Researcher: The site on the ATP synthase epsilon chain from Paracoccaceae mixes greasy strands with charged loops and helices. How does a minibinder cover the nonpolar surface without leaving charges buried and unpaired?

The target sequence is MADTLTFDLVSPERKLASVEATAVQIPGMAGDFTAMPNHAPFLTTLRPGVVRVTAGSEVTEYVVTGGFAEISPTAASILAEQAVPRAEANAAMVSDLLAAAERDLADAPDEAKMALGQRLRDVVALRSQIGA

The 92-residue starting binder is NLKEVKRYRFKIYVLKRFLKLLREGRINPEQIKKIKKDDKKYFKYGDKVLDKAFEEIEEVAENYNEEEEKKMEKKIDKKEKRLDKLEKKLKQ

Predicted complex (target, then binder):
């Protein structure tokens, strides 16, 4: 019986995590979910949000701006467009994300406005979540 | 500029990872279509770089065989080499 799953978090710029985790909370497109050992195979797009990794008694959090998560019974792998440890996230980073989301929504054609409006709301929620 | 380089690197990373998952039988064409649809709807509607990446991998997934996989690998390698050269120039 597996007690952990292998967790990797990478972006094109950095490898942020490679650990054995007991649980990983992930901001998926259909909602936040938790990957644990023996989780069914799952692939999803990520929303801007916080990835929370539990390794025994230690909890580590990462801010991601988007990307993809691939889950299997033995592993969880996140390809992030951008990611930083939560401690490195600051008001300027979130302000840049918010400005970009606002700009994209304003420029969007009608068929894209609902989804980009949701993206803007997710960035606002992220700002609140990290206290920025 | 370096922002465009980062975007193309992410495209290449996505292509490499999804091709690996196809090879391992861990994803299917319907899952790729869903991811493509969600990504297009949720991120900027006109990110043509990433849209083309998903179109390429979707075509490989629907007609998957070793020859098509190898063609895609070579295409990805060429894209990566061009990007490496460009990044080198921009960093001087």

Modeller: All structures and outcomes here come from computation, not experiment. Each candidate makes swaps in the best design so far, and they carry forward only if predicted binding improves.

Researcher: Estimate whether Lys6Leu + Ile35Phe + Asp38Ile + Tyr42Ile improves, impairs, or maintains binding.

Modeller: The prediction is that it impairs binding. The swaps remove Lys6's salt bridge to target Glu13 and Tyr42's hydrogen bond to target Asp122. The candidate cannot be placed reliably, so its new contacts are unknown.

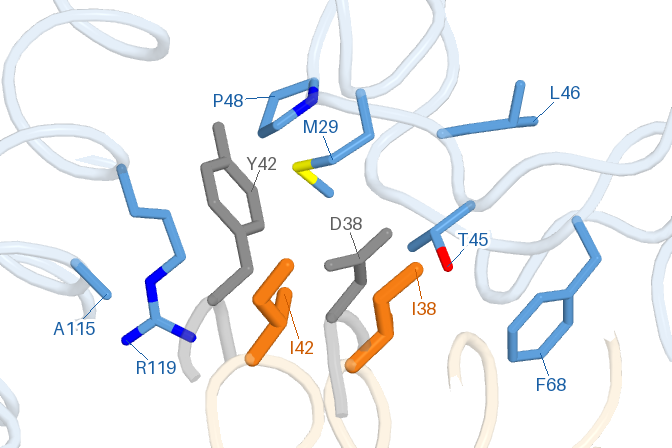
Tyr42Ile and Asp38Ile are overlaid on the earlier pose near target Met29, Pro48 and Arg119, with old side chains gray, new ones orange and target residues blue. Only one of the repeated predictions is pictured each time, with dashes for its possible hydrogen bonds; the text follows the consensus of the predictions, so the two can differ.

Researcher: Hypothetically, would Tyr42Ile alone make binding worse or better?

Modeller: Worse, as modelled. From the binder's second helix, tyrosine lies against target Met29, Arg47, Pro48 and Arg119 and bonds to Asp122. Isoleucine keeps only Met29, probably because it is too short to span that surface.

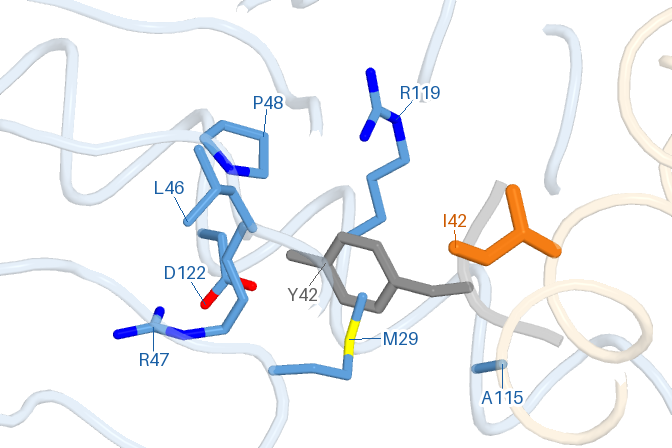
Tyr42Ile is shown with target Met29, Arg47, Pro48, Arg119 and Asp122.

Researcher: Does Phe18Lys + Tyr42Glu + Phe43Tyr + Lys44Glu leave binding unchanged?

Modeller: No, predicted binding falls sharply, and no dependable pose emerges. Charges replace the rings that cover target Leu43 and Met29. Burying those charges may be costly, though no single swap can be blamed.

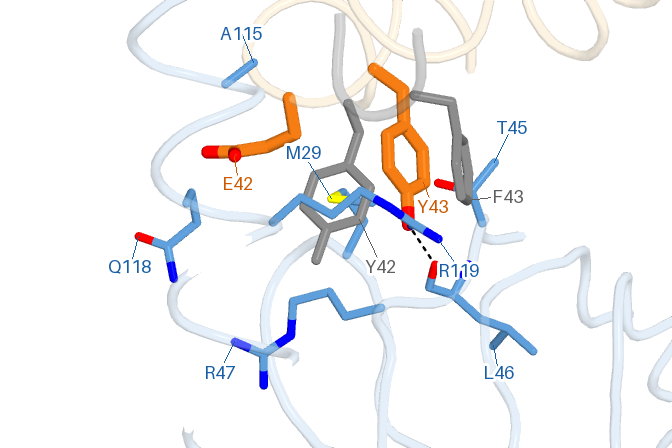
Tyr42Glu and Phe43Tyr appear beside target Met29, Arg47 and Arg119.

Researcher: Estimate whether Tyr13Gln + Ile35Leu improves, impairs, or maintains binding.

Modeller: It is expected to improve binding, so both swaps carry forward. In the first helix, Gln13 only grazes target Leu79, where tyrosine rested. In the second, Leu35 keeps target Leu43 and Thr44 but loses Phe68. Binder Ile27 gains target Leu43, and binder Asp39 and Phe54 gain target Thr45, so the benefit may come from resettling along that strand.

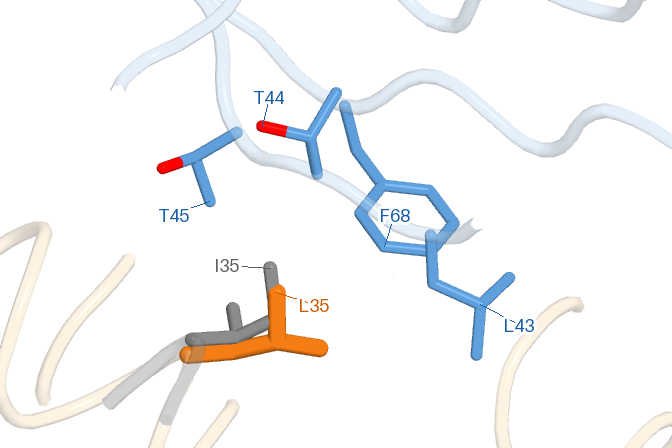
Ile35Leu is shown with target Leu43, Thr44, Thr45 and Phe68.

Researcher: Would Leu21Phe + Ile27Leu make binding worse or better?

Modeller: Worse, by prediction. Binder Leu21 and the loop residue Ile27 both cover target Leu43. Phe21 retains only target Glu70, and Leu27 hardly reaches that leucine. Both replacements are hydrophobic, which suggests that shape matters here.

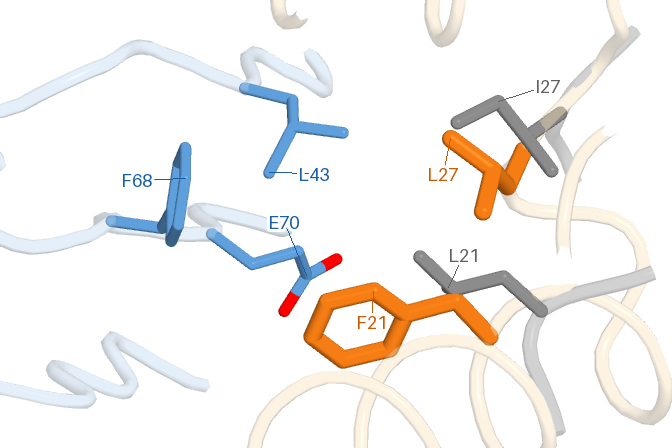
Leu21Phe + Ile27Leu appears with target Leu43, Phe68 and Glu70.

Researcher: Does Phe18Leu + Arg26Lys + Tyr42Phe + Asp47Glu leave binding unchanged?

Modeller: Yes, computed binding is about the same, so the swaps are not kept. Leu18 still meets target Phe68, Lys26 loses the salt bridge to target Glu70, and Phe42 moves to target Thr45 as the pose shifts. Glu47 avoids the aspartate's close approach to target Glu81, and that relief of repulsion may offset the losses.

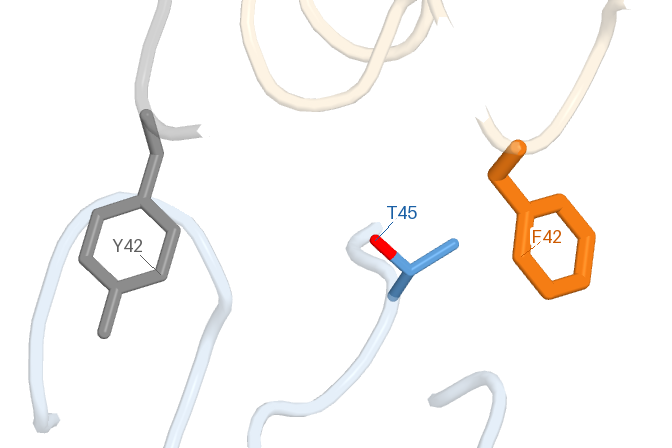
Tyr42Phe is shown near target Thr45, with the old binder overlaid on the new pose.

Researcher: Is Tyr45Asp likely to improve, impair, or maintain binding?

Modeller: Predicted binding improves, and the swap joins the best design so far. The binder's loop tyrosine leans on target Asp104, whereas aspartate has no lasting partner. Binder Leu21 gains target Phe68, but the contacts do not clearly explain the improvement.

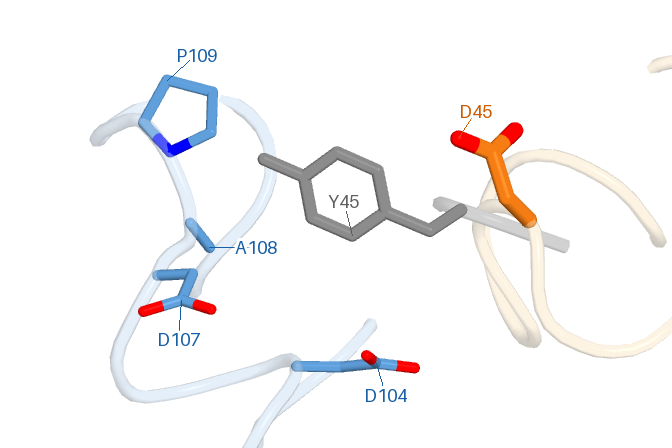
Tyr45Asp appears near target Asp104, Asp107, Ala108 and Pro109.

Researcher: Hypothetically, would Val14Trp + Arg17Ser + Asp39His + Phe43Thr make binding worse or better?

Modeller: Much worse, as modelled. Trp14 settles against target Leu79, but Ser17 loses arginine's salt bridge to target Glu70 and hydrogen bond to Ser77. His39 only skims target Thr45, and Thr43 gives up close packing with target Pro48 and Arg119. The losses apparently outweigh the added ring.

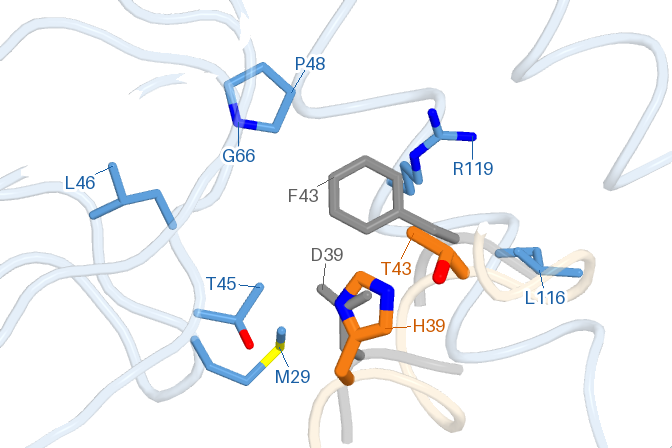
Phe43Thr and Asp39His are shown with target Thr45, Pro48 and Arg119.

Researcher: Does Lys41Leu leave binding unchanged?

Modeller: No, computed binding drops steeply. This second-helix position keeps target Ala115 and adds Ala112, so local contacts do not explain it. Elsewhere, binder Leu21 and Leu35 lose target Phe68 while other contacts form, hinting at a less favorable seating.

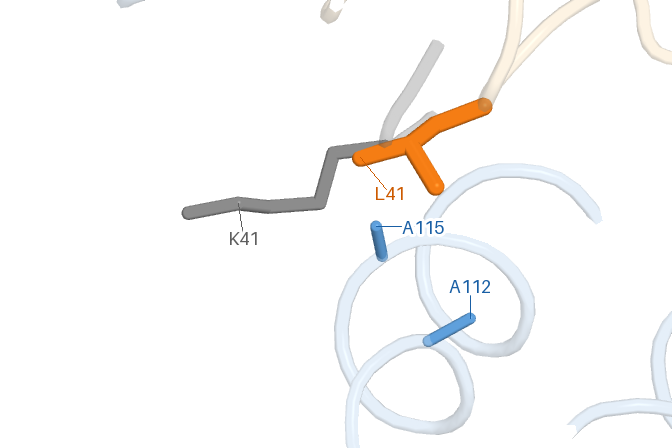
Lys41Leu appears beside target Ala112 and Ala115.

Researcher: Estimate whether Phe43Gln + Leu50His improves, impairs, or maintains binding.

Modeller: It is expected to impair binding. Gln43 hydrogen-bonds to target Glu81 but abandons Pro48 and Arg119. In the third helix, His50 loses leucine's light touch on target Thr45 and Gly67. The new polar bond seems a poor exchange for the ring's packing.

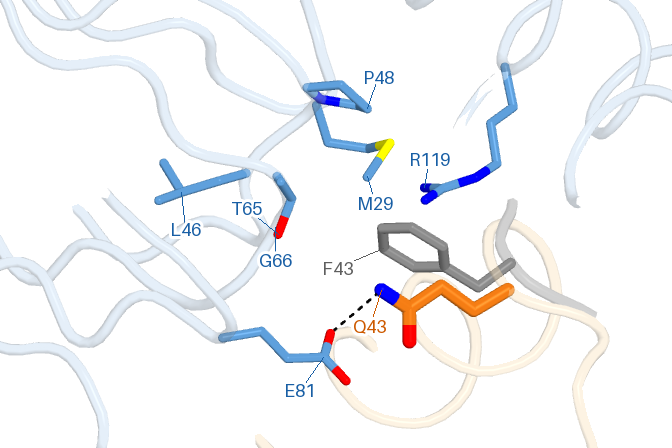
Phe43Gln is shown with target Pro48, Glu81 and Arg119.

Researcher: Would Phe10Asn + Tyr42Ile make binding worse or better?

Modeller: Far worse in the prediction, with no trustworthy placement. Binder Phe10 covers target Gly67, Leu79, Ala80 and Glu81. A small polar asparagine probably cannot replace it, compounding the harm Tyr42Ile does alone.

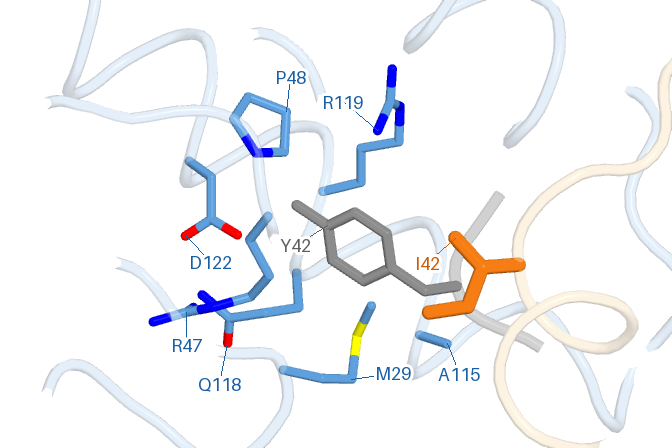
Tyr42Ile appears with target Met29, Pro48, Gln118 and Asp122.

Researcher: Does Leu35Phe leave binding unchanged?

Modeller: Yes, roughly unchanged as modelled, so leucine stays. The ring keeps target Leu43, Thr44 and Phe68 and adds Thr45, which binder Asp39 loses. There seems to be room for bulk, but little reward.

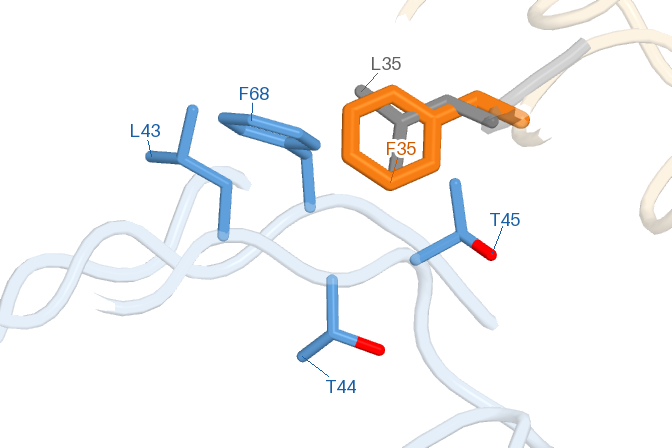
Leu35Phe is shown against target Leu43, Thr44, Thr45 and Phe68.

Researcher: Is Lys6Arg + Arg7Phe + Gln13Met + Phe18Met likely to improve, impair, or maintain binding?

Modeller: Predicted binding improves, and these first-helix swaps all carry forward. Arg6 keeps the salt bridge to target Glu13, adds Pro12 and Gln82, and bonds to Glu81's backbone. Phe7 trades a salt bridge with target Glu81 for packing. Met13 fits against target Val10, Ser11, Pro12 and Leu79, which glutamine only brushes, while Met18 retains target Phe68. Fuller coverage plausibly helps, but the credit cannot be divided.

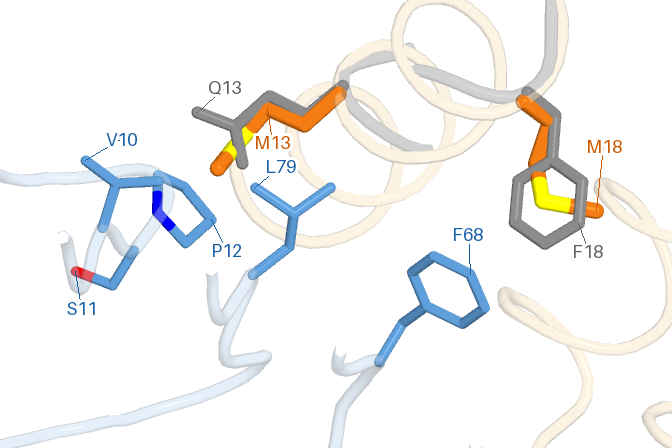
Gln13Met and Phe18Met appear with target Val10, Pro12, Phe68 and Leu79.

Researcher: Hypothetically, would Arg6Leu + Phe10Thr + Met13Leu + Leu21Arg make binding worse or better?

Modeller: Much worse, by prediction. Leu6 loses the polar bonds to target Glu13 and Glu81, Thr10 keeps only target Pro12, and Leu13 keeps only target Leu79. Arg21 gains a salt bridge to target Glu70 but leaves Phe68, apparently too little to repay the thinner packing.

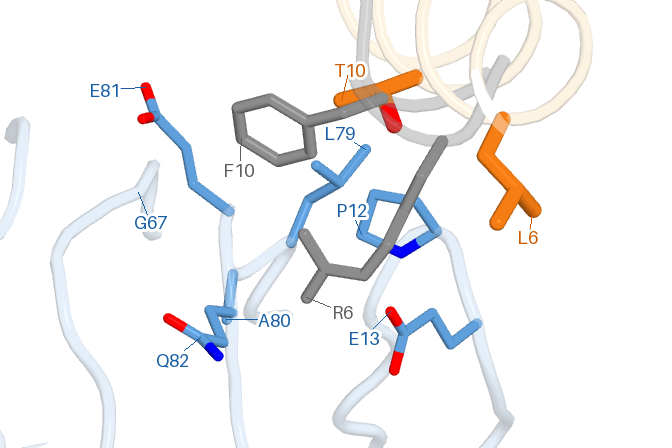
Phe10Thr and Arg6Leu are shown with target Pro12, Glu13, Leu79 and Glu81.

Researcher: Does Ile27Lys + Asp38Ile + Tyr42Ile + Lys74Glu leave binding unchanged?

Modeller: No, expected binding goes far down, and the pose is uncertain. Besides removing Tyr42's ring, the candidate puts a charge where Ile27 covers target Leu43, which may add to the damage. Binder Asp38 and Lys74 have little or no target contact to lose.

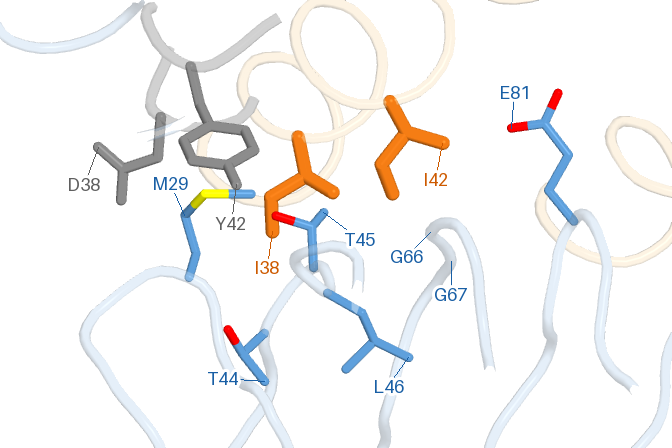
Tyr42Ile and Asp38Ile are overlaid on the earlier pose near target Met29, Thr44 and Thr45.

Researcher: Estimate whether Tyr42Pro + Leu50Ala improves, impairs, or maintains binding.

Modeller: It impairs modelled binding. Pro42 meets only target Leu116 in place of tyrosine's broad patch, and Ala50 falls short of target Thr45 and Gly67. Proline may also distort the helix, since neighboring binder Phe43 loses its backbone hydrogen bond to target Arg119.

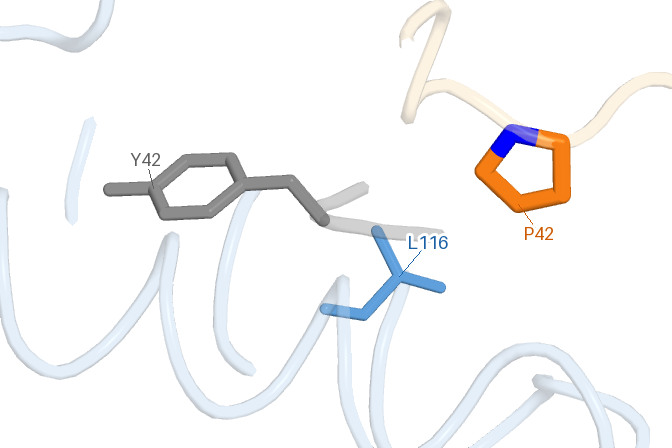
Tyr42Pro appears near target Leu116, with the old binder overlaid on the new pose.

Researcher: Would Arg6Leu + Phe10Gln make binding worse or better?

Modeller: Worse, as computed. Leu6 stays against target Pro12 and Glu13 but cannot form a salt bridge. Gln10 takes over the hydrogen bond to target Glu81's backbone, yet loses the ring's cover of Leu79 and Ala80. Either loss could contribute.

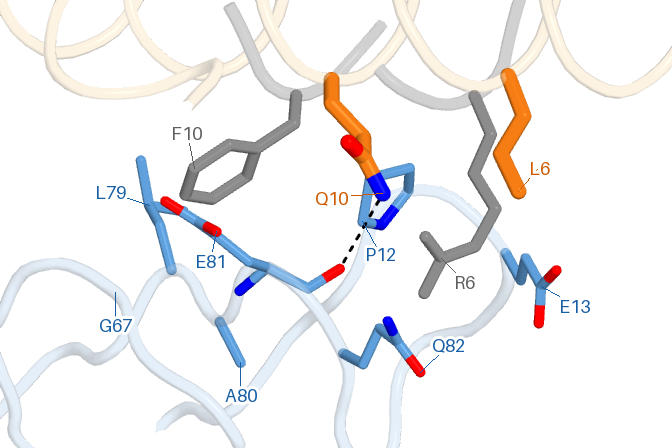
Phe10Gln and Arg6Leu are shown with target Pro12, Glu13, Leu79 and Glu81.

Researcher: Does Tyr42Met + Phe43Ile leave binding unchanged?

Modeller: No, predicted binding goes down. Met42 merely brushes target Met29 and Ala115, and Ile43 grazes target Ala112 and Leu116. The hydrogen bonds to target Asp122 and Arg119 disappear. Greasiness alone seems unable to replace these rings.

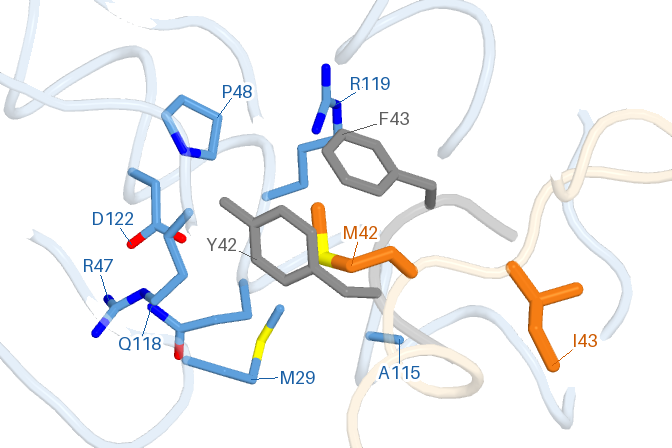
Tyr42Met + Phe43Ile appears with target Met29, Pro48, Arg119 and Asp122.

Researcher: Which design is best overall?

Modeller: The one carrying Lys6Arg + Arg7Phe + Tyr13Met + Phe18Met + Ile35Leu + Tyr45Asp relative to the start. It is predicted to bind far better, with a confidently modelled interface.

Its sequence is NLKEVRFYRFKIMVLKRMLKLLREGRINPEQIKKLKKDDKKYFKDGDKVLDKAFEEIEEVAENYNEEEEKKMEKKIDKKEKRLDKLEKKLKQ

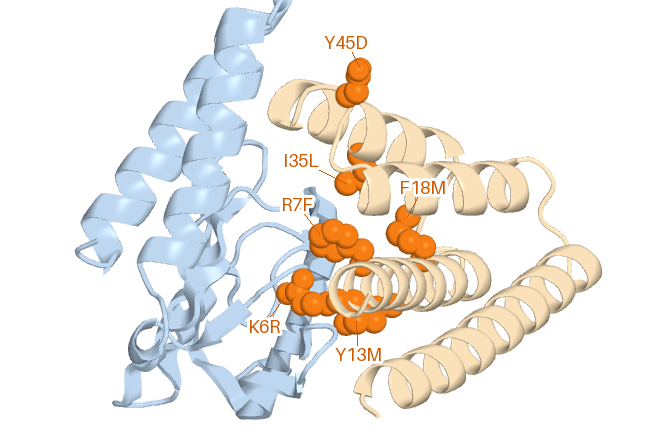
The whole final complex shows the target in pale blue and the binder in pale orange, with side chains that differ from the start as orange spheres.

Researcher: What does this target want from a binder?

Modeller: Along the binder's first helix, the predictions favor large nonpolar side chains, with Phe10 and Met13 over target Pro12 and Leu79. Positive charges flank them, Arg6 pairing with target Glu13 and Arg17 with target Glu70. Binder Met18, Leu21, Ile27 and Leu35 cover the greasy patch around target Leu43 and Phe68, and position 35 also accepts phenylalanine. Most of these preferences are inferred from combined swaps.

On the second helix, the predictions favor aromatic rings at binder positions 42 and 43, against target Pro48 and Arg119. Tyr42 also bonds to target Asp122, though a candidate with phenylalanine there holds level in a shifted pose. Single swaps favor lysine over leucine at binder position 41 and aspartate over tyrosine at 45.

They argue against replacing the rings at binder positions 10, 42 and 43 with aliphatic or smaller polar residues, and against giving up fitted packing for an extra hydrogen bond or salt bridge.